The starting design is a 63-residue minibinder that lays two helices against a cysteine methyltransferase from Sphingobacteriales. All structures and binding effects here are computational predictions, not experimental measurements.

Target: MPKESPNLAKDFYTIVYEIVEQIPFGRVTTYGAIANAIGSKKSSRLVGIAMNHSHEIAPNLPAHRVVNRSGILTGQHHFLGEKSMIKLLTDEGLTIENNHVQQFEHIFWDPLNEL

Starting design: DEEEFLTEILEEMEKVIARFEKRAKRNGGHGGNRGKIVRKLIRKLRMLRRLVLRLRKRFRREQ

Structure prediction before any mutation:
């Protein structure tokens, strides 16, 4: 992207965070599902970058509810507060084994279909 | 080719916006708190789409 796109990045981040706010308690979504709901399924890497910045920009965002397409907690190293990503998810009643959300198919929330 | 890539994104954004707009119309344009969220999302997606359009125009102009 051209270097003169700071408004584009900001507007993209804002939309990502608006969608993430709507993930229900006890449900998870994926970087790709968020990207699809923005109209660019190839932007899942950019969604990941937005989620990494959320810990500074929007610390109250339920960022722990965003996982990769296989249900793996790939963003867990960005959780530097009192509770780990695993703890945040298990507090919501989810089971995590080997950094994988169990029963992923049953708890997956797709913003394009469920908003 | 960057122009084709941006054109694909713009087409997908139109489909997504239309889908959310259809959902908002089925709810009579009201729908309480969820309806407000969807309408806000539609506005933001339209704004983002305009920025993508401007970016594509810059690639067409250059060289």
């Amino acid at each position: 992207m051209p270097k003169e796109s700071p408004n584009l990045a900001k507007d993209f981040y804002t939309i990502v965070y608006e969608i993430v706010e709507q993930i229900p308690f006890g449900r998870v979504t994926t970087y790709g599902a968020i990207a699809n709901a923005i109209g660019s399924k190839k932007s899942s890497r950019l969604v990941g970058i937005a989620m990494n910045h959320s810990h500074e920009i929007a610390p109250n965002l339920p960022a722990h509810r965003v996982v990769n397409r296989s249900g793996i907690l790939t963003g867990q190293h960005h959780f530097l507060g009192e509770k780990s990503m695993i703890k945040l998810l298990t507090d919501e009643g989810l089971t995590i084994e080997n950094n994988h959300v169990q029963q992923f198919e049953h708890i997956f929330w797709d913003p394009l279909n469920e908003l | 080719d960057e122009e084709e890539f941006l054109t694909e994104i713009l087409e997908e954004m139109e489909k997504v916006i239309a889908r959310f707009e259809k959902r908002a119309k089925r709810n009579g344009g009201h729908g309480g708190n969820r309806g407000k969220i969807v309408r806000k999302l539609i506005r933001k997606l339209r704004m983002l789409r305009r920025l993508v359009l401007r970016l594509r125009k810059r690639f067409r102009r250059e060289q």

The binder's first helix runs past the target's G39–K42 loop and on to its L112, N113 and L115. The second lies along the target helix spanning N7 to Q22, where binder L41, L45 and L48 meet hydrophobic side chains. Salt bridges join binder E8 to target K42 and binder K40 to target E18. Each round makes swaps in the best design so far and is judged against it.

Problem: How does L48W alter the binder's interaction with the target?

Solution: The predicted interaction is greatly diminished, so leucine stays. Tryptophan meets the same target residues, L8, D11, F12 and I15, and binder R19 even gains a hydrogen bond to the backbone of target L112. The contacts do not explain the loss, though the double ring may fit poorly.

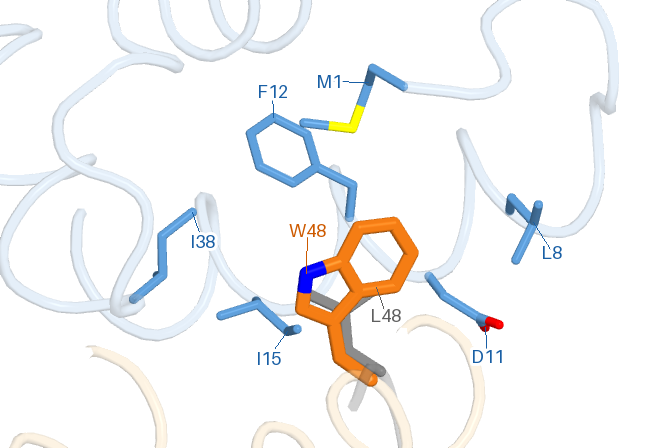
L48W by target L8, D11, F12 and I15, with the old side chain gray, the new one orange and target residues blue. In every panel, a dashed line is a polar contact in that particular model; only those that persist from model to model count as bonds in the text.

Problem: Suppose R58E is introduced. What happens to binding?

Solution: Probably little change, and the swap is dropped. Neither residue makes a lasting target contact from this spot late in the second helix, which may be why reversing the charge hardly matters.

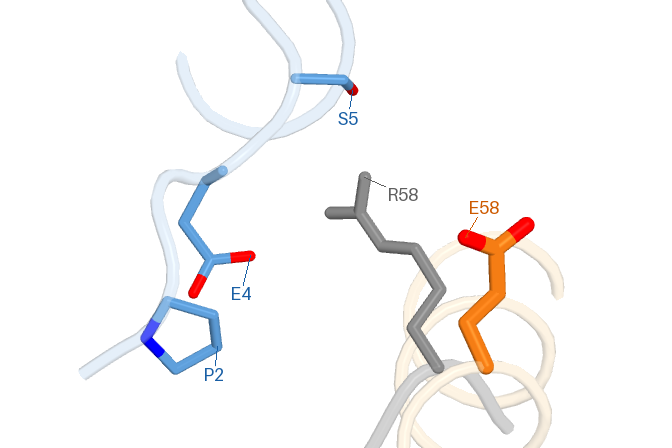
R58E with target P2, E4 and S5.

Problem: Does E12Y leave binding intact?

Solution: No, it severely impairs predicted binding and is discarded. Glutamate on the first helix rests against target G39, while the tyrosine variant cannot be placed reliably. Glycine has no side chain, so the helix may approach too closely for a ring to fit.

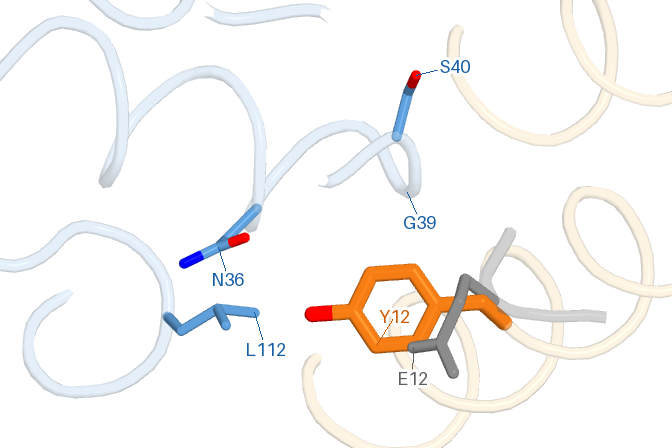
E12Y with target N36, G39 and S40.

Problem: Are M13W and K44Y together likely to strengthen binding?

Solution: No, they probably weaken it greatly, and neither is kept. Binder M13 touches target G39, and K44 lies across target T14, I15 and E18. The variant has no dependable bound pose. Added bulk or the lost positive charge near E18 could be responsible, but the swaps cannot be separated.

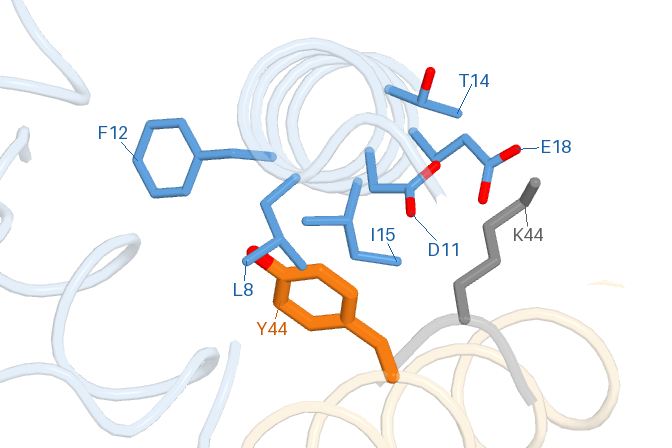
K44Y with target T14, I15 and E18.

Problem: Does R19N strengthen the binder's hold?

Solution: No, predicted binding gets weaker, so arginine stays. From the first helix it leans on target L112 and hydrogen-bonds to N113. Asparagine only grazes L112, apparently too short to do either job well.

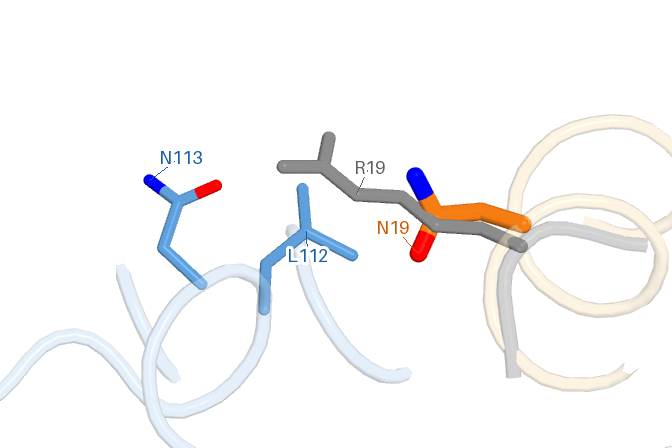
R19N with target L112 and N113.

Problem: How does L55F alter the interaction?

Solution: The modelled interaction is about the same, and the swap is not adopted. Leucine, late in the second helix, brushes target L8, whereas phenylalanine reaches P2 and E4. That end of the target may be too flexible to reward extra contact.

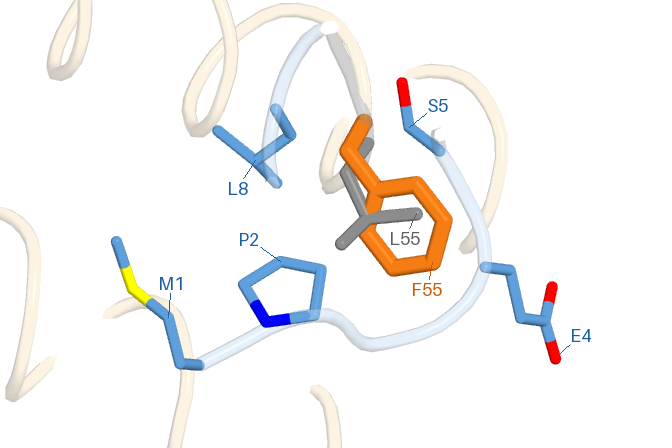
L55F with target P2, E4 and L8.

Problem: Suppose I37V is introduced. What becomes of binding?

Solution: Probably very little changes, and isoleucine remains. Both residues sit on the second helix against target Q22, so isoleucine's extra carbon seems dispensable.

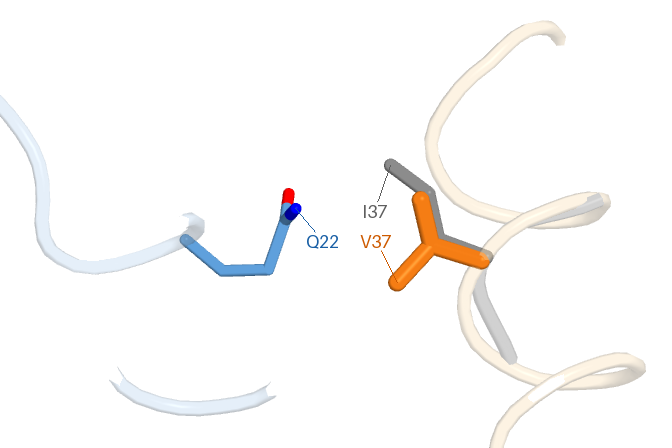
I37V with target Q22.

Problem: Do V16F and L48W together leave binding intact?

Solution: No, predicted binding suffers badly, and both are dropped. Binder V16 nestles among target A37, G39 and L112, and L48 lies on the target's L8–I15 patch, but the variant finds no convincing placement. L48W is already damaging alone, so this says little about V16F.

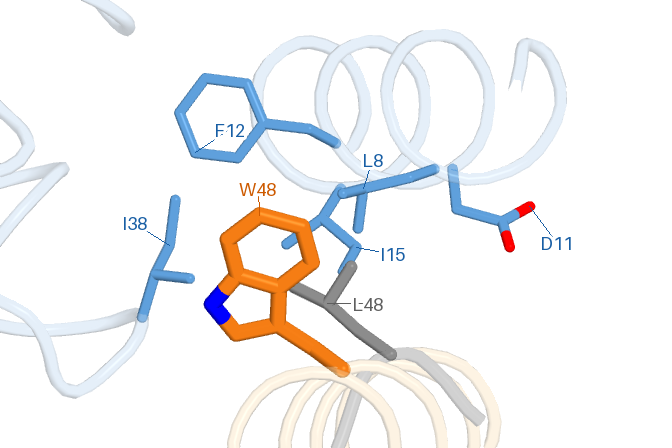
L48W with target L8, D11, F12 and I15.

Problem: Are V16L and R58H likely to strengthen binding?

Solution: No, they probably weaken it sharply and are set aside. The pose becomes uncertain. Since binder position 58 has no stable contact and tolerates glutamate, crowding by leucine near target A37, G39 and L112 is the likelier cause, though it is not tested alone.

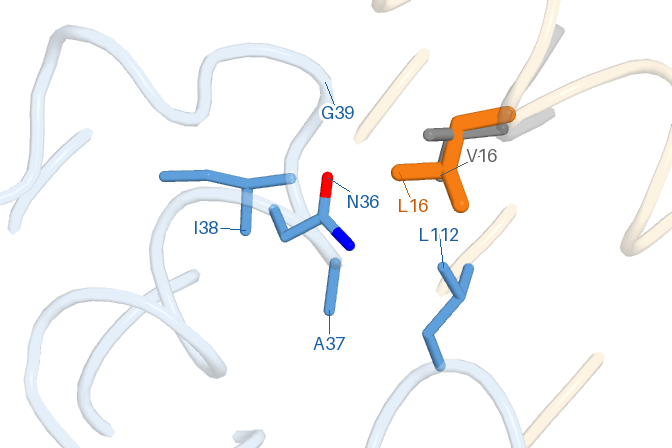
V16L with target A37, G39 and L112.

Problem: Does M13L strengthen the binder's hold?

Solution: No, computed binding gets far weaker, so methionine stays. It lies against target G39, and with leucine no trustworthy pose emerges. The two are similar in size, which suggests that a flexible, unbranched chain matters beside this loop.

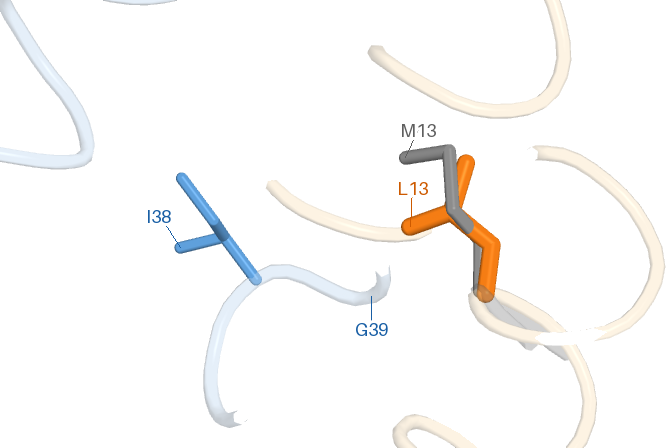
M13L with target I38 and G39.

Problem: How does E12D alter the interaction?

Solution: The predicted interaction is enhanced, and this becomes the best design so far. Aspartate keeps the contact with target G39, and on the other helix binder K44 gains a salt bridge to target E18. A shorter side chain may let the binder settle closer, consistent with tyrosine's poor showing here.

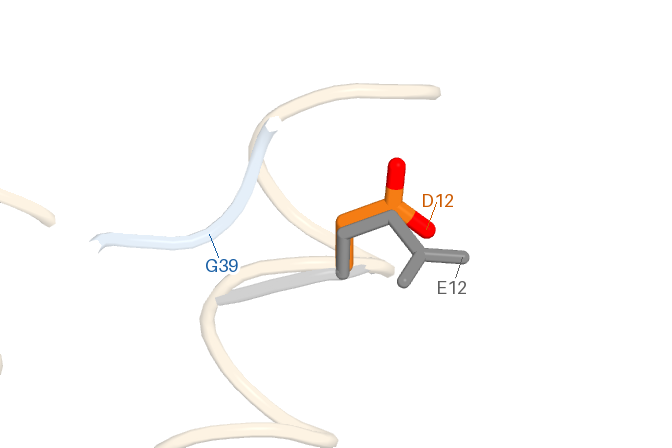
E12D with target G39.

Problem: Suppose L45W and L48Y are introduced. What happens to binding?

Solution: It probably weakens drastically, and the pair is dropped. Binder L45 meets target I15 and I38, and L48 meets target L8 and I15. With both rings, the binder cannot be positioned with confidence. Crowding around I15 is plausible, but this round cannot assign it to either swap.

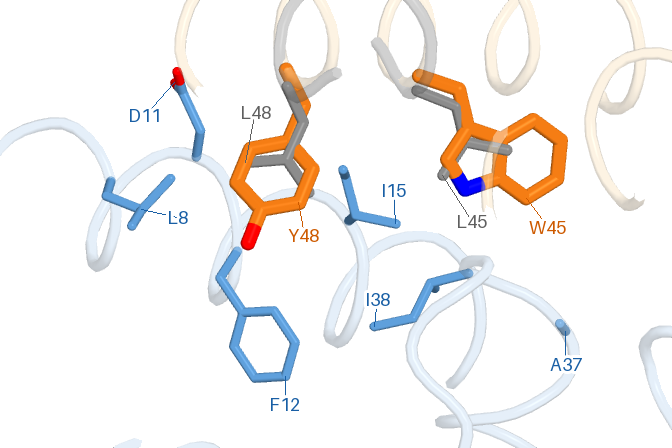
L45W and L48Y with target L8, I15 and I38.

Problem: Does I9L leave binding intact?

Solution: Yes, it even improves predicted binding, and joins E12D in the best design so far. Isoleucine on the first helix only skims target G39 and S40. Leucine sits firmly against S40, although binder D12 loses its contact with G39. Branching farther from the backbone may suit both the helix and the loop it faces.

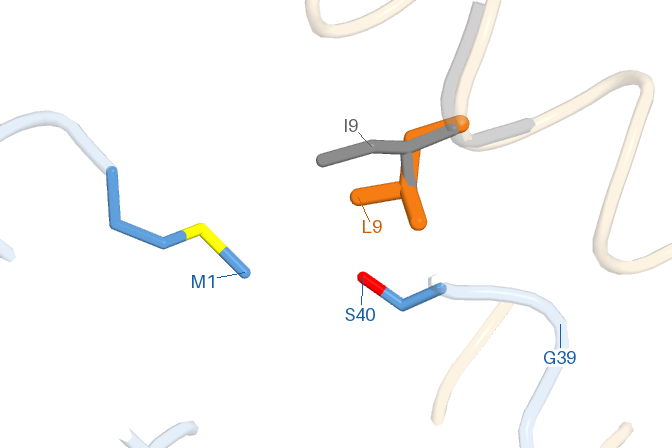
I9L with target G39 and S40.

Problem: Is L55V likely to strengthen binding?

Solution: No, it is probably neutral, and leucine stays. Valine gives up a faint touch on target L8 and finds no replacement. With larger and smaller residues both tolerated, this position appears to contribute little.

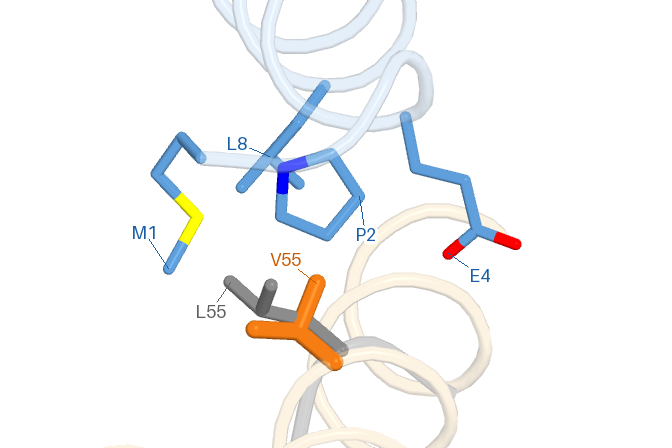
L55V with target P2, E4 and L8.

Problem: Does R23L strengthen the binder's hold?

Solution: No, predicted binding gets much weaker, so arginine remains. From the first helix it hydrogen-bonds to the backbone of target L112 and L115 and touches N113. Leucine's side chain cannot donate such bonds and only brushes P111, L112 and L115. Binder R34 also loses its bond to the backbone of target E114. New packing elsewhere, on target M1, G39 and L115, apparently cannot compensate.

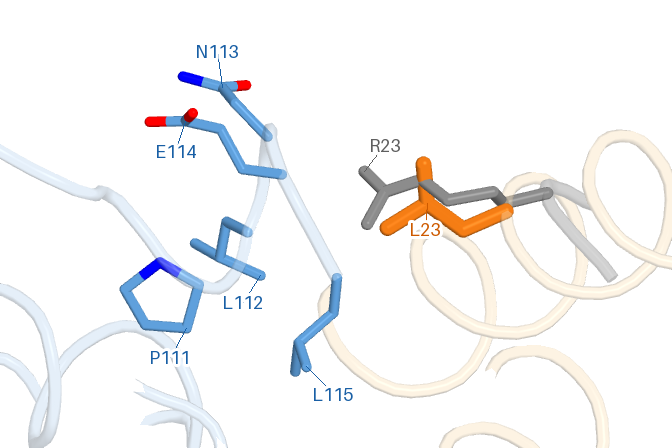
R23L with target P111, L112, N113 and L115.

Problem: How does L48M alter the interaction?

Solution: The computed interaction is essentially unaltered, and the swap is not kept. Methionine covers target L8, D11, F12 and I15 as leucine does, seemingly an even trade between hydrophobic chains. Added contacts from binder D12 to target G39 and binder V52 to target L8 bring no evident benefit.

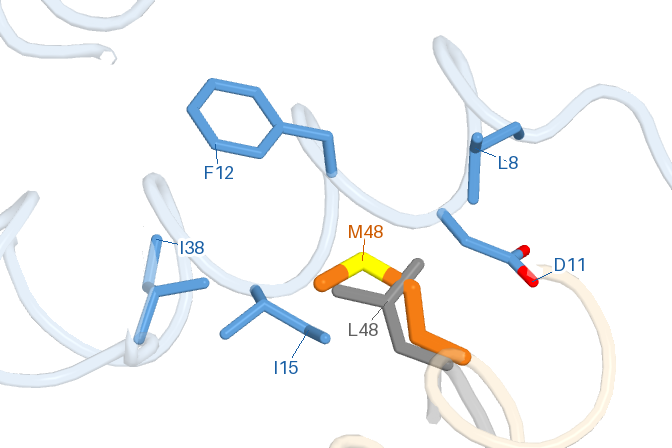
L48M with target L8, D11, F12 and I15.

Problem: Suppose V38L and L48Y are introduced. What happens to binding?

Solution: It likely improves, and both enter the best design so far. On the second helix, L38 rests against target L115, which valine scarcely reaches, and Y48 keeps leucine's four target partners. Binder R34 gains a hydrogen bond to the backbone of target L115 and D12 regains target G39, while V16 loses target A37. Neither swap can take sole credit, but tyrosine can evidently be accommodated, which casts suspicion on L45W in the earlier pairing.

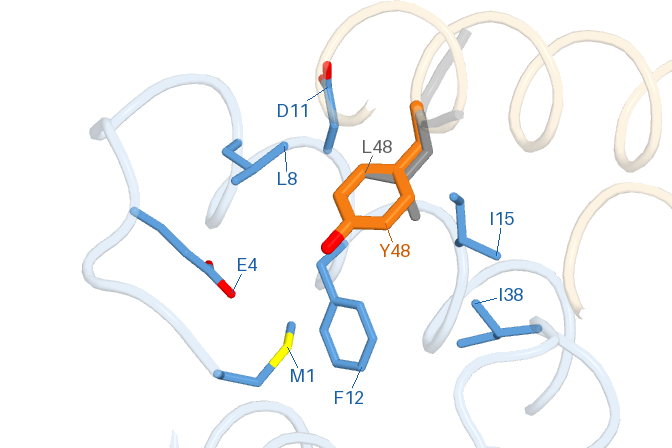
L48Y with target L8, D11, F12 and I15.

Problem: Does R23K leave binding intact?

Solution: Yes, predicted binding is essentially untouched, and arginine is retained. Lysine keeps the hydrogen bonds to the backbone of target L112 and L115 and adds one at N113, while binder R19 gains one at target L112. Set beside R23L, this suggests the position needs a long, positive hydrogen-bond donor.

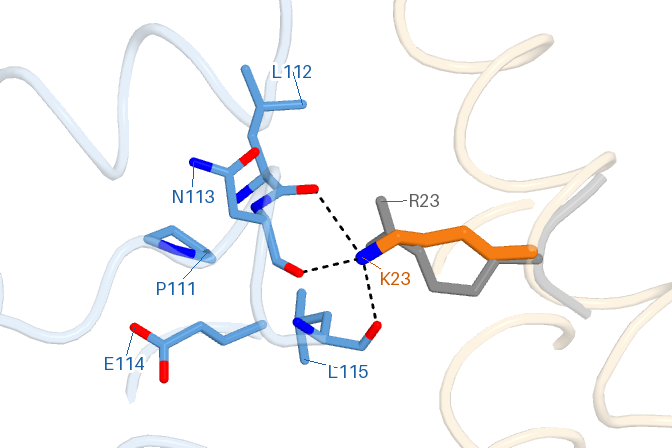
R23K with target L112, N113 and L115.

Problem: Are R19K and F20L likely to strengthen binding?

Solution: No, they probably weaken it greatly, and neither is kept. Lysine preserves arginine's contacts with target L112 and N113, but leucine loses all of phenylalanine's packing on target A37, L112 and L115. Binder R34 also loses its bond to target L115, while V16 picks up target A37 and R23 target N113. The missing ring is the likelier cause, though F20L is not tested alone.

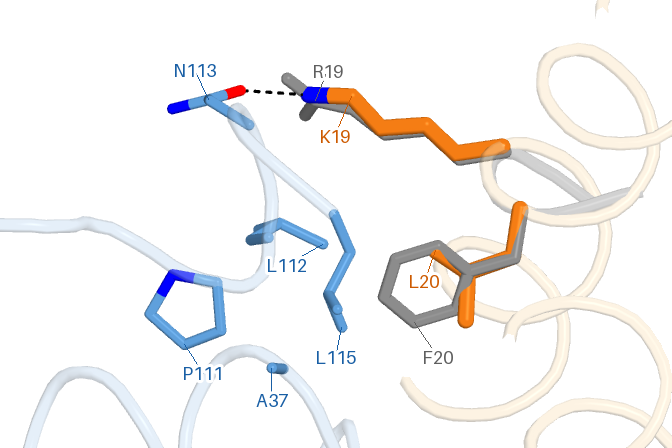
R19K and F20L with target A37, L112, N113 and L115.

The best design overall carries I9L, E12D, V38L and L48Y. It is predicted to bind far better than the start, with a confidently modelled interface.

Final design: DEEEFLTELLEDMEKVIARFEKRAKRNGGHGGNRGKILRKLIRKLRMYRRLVLRLRKRFRREQ

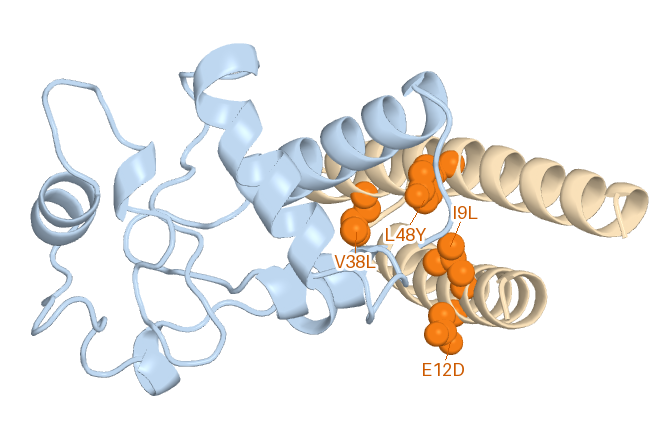
The whole final complex, with the target pale blue, the binder pale orange and side chains that differ from the start as orange spheres.

Against the target's G39–S40 loop, the predictions favor a close fit: leucine at binder position 9, a short aspartate at 12, methionine at 13 and probably a small valine at 16. Avoid tyrosine at 12 and leucine at 13.

Around target L112–L115, they favor long hydrogen-bond donors beside hydrophobic packing. That means arginine at binder position 19, arginine or lysine at 23, and probably the ring of F20, with R34 and L38 alongside. Avoid shortening 19 to asparagine or making 23 nonpolar.

Along the target's L8–I19 helix, the favored design offers leucines at binder positions 41, 45 and 51 and lysines at 40 and 44 beside target E18. Position 48 accepts leucine, methionine or, together with L38, tyrosine. Avoid tryptophan there and probably at 45. Binder positions 37, 55 and 58 tolerate the single swaps tried, with no predicted gain.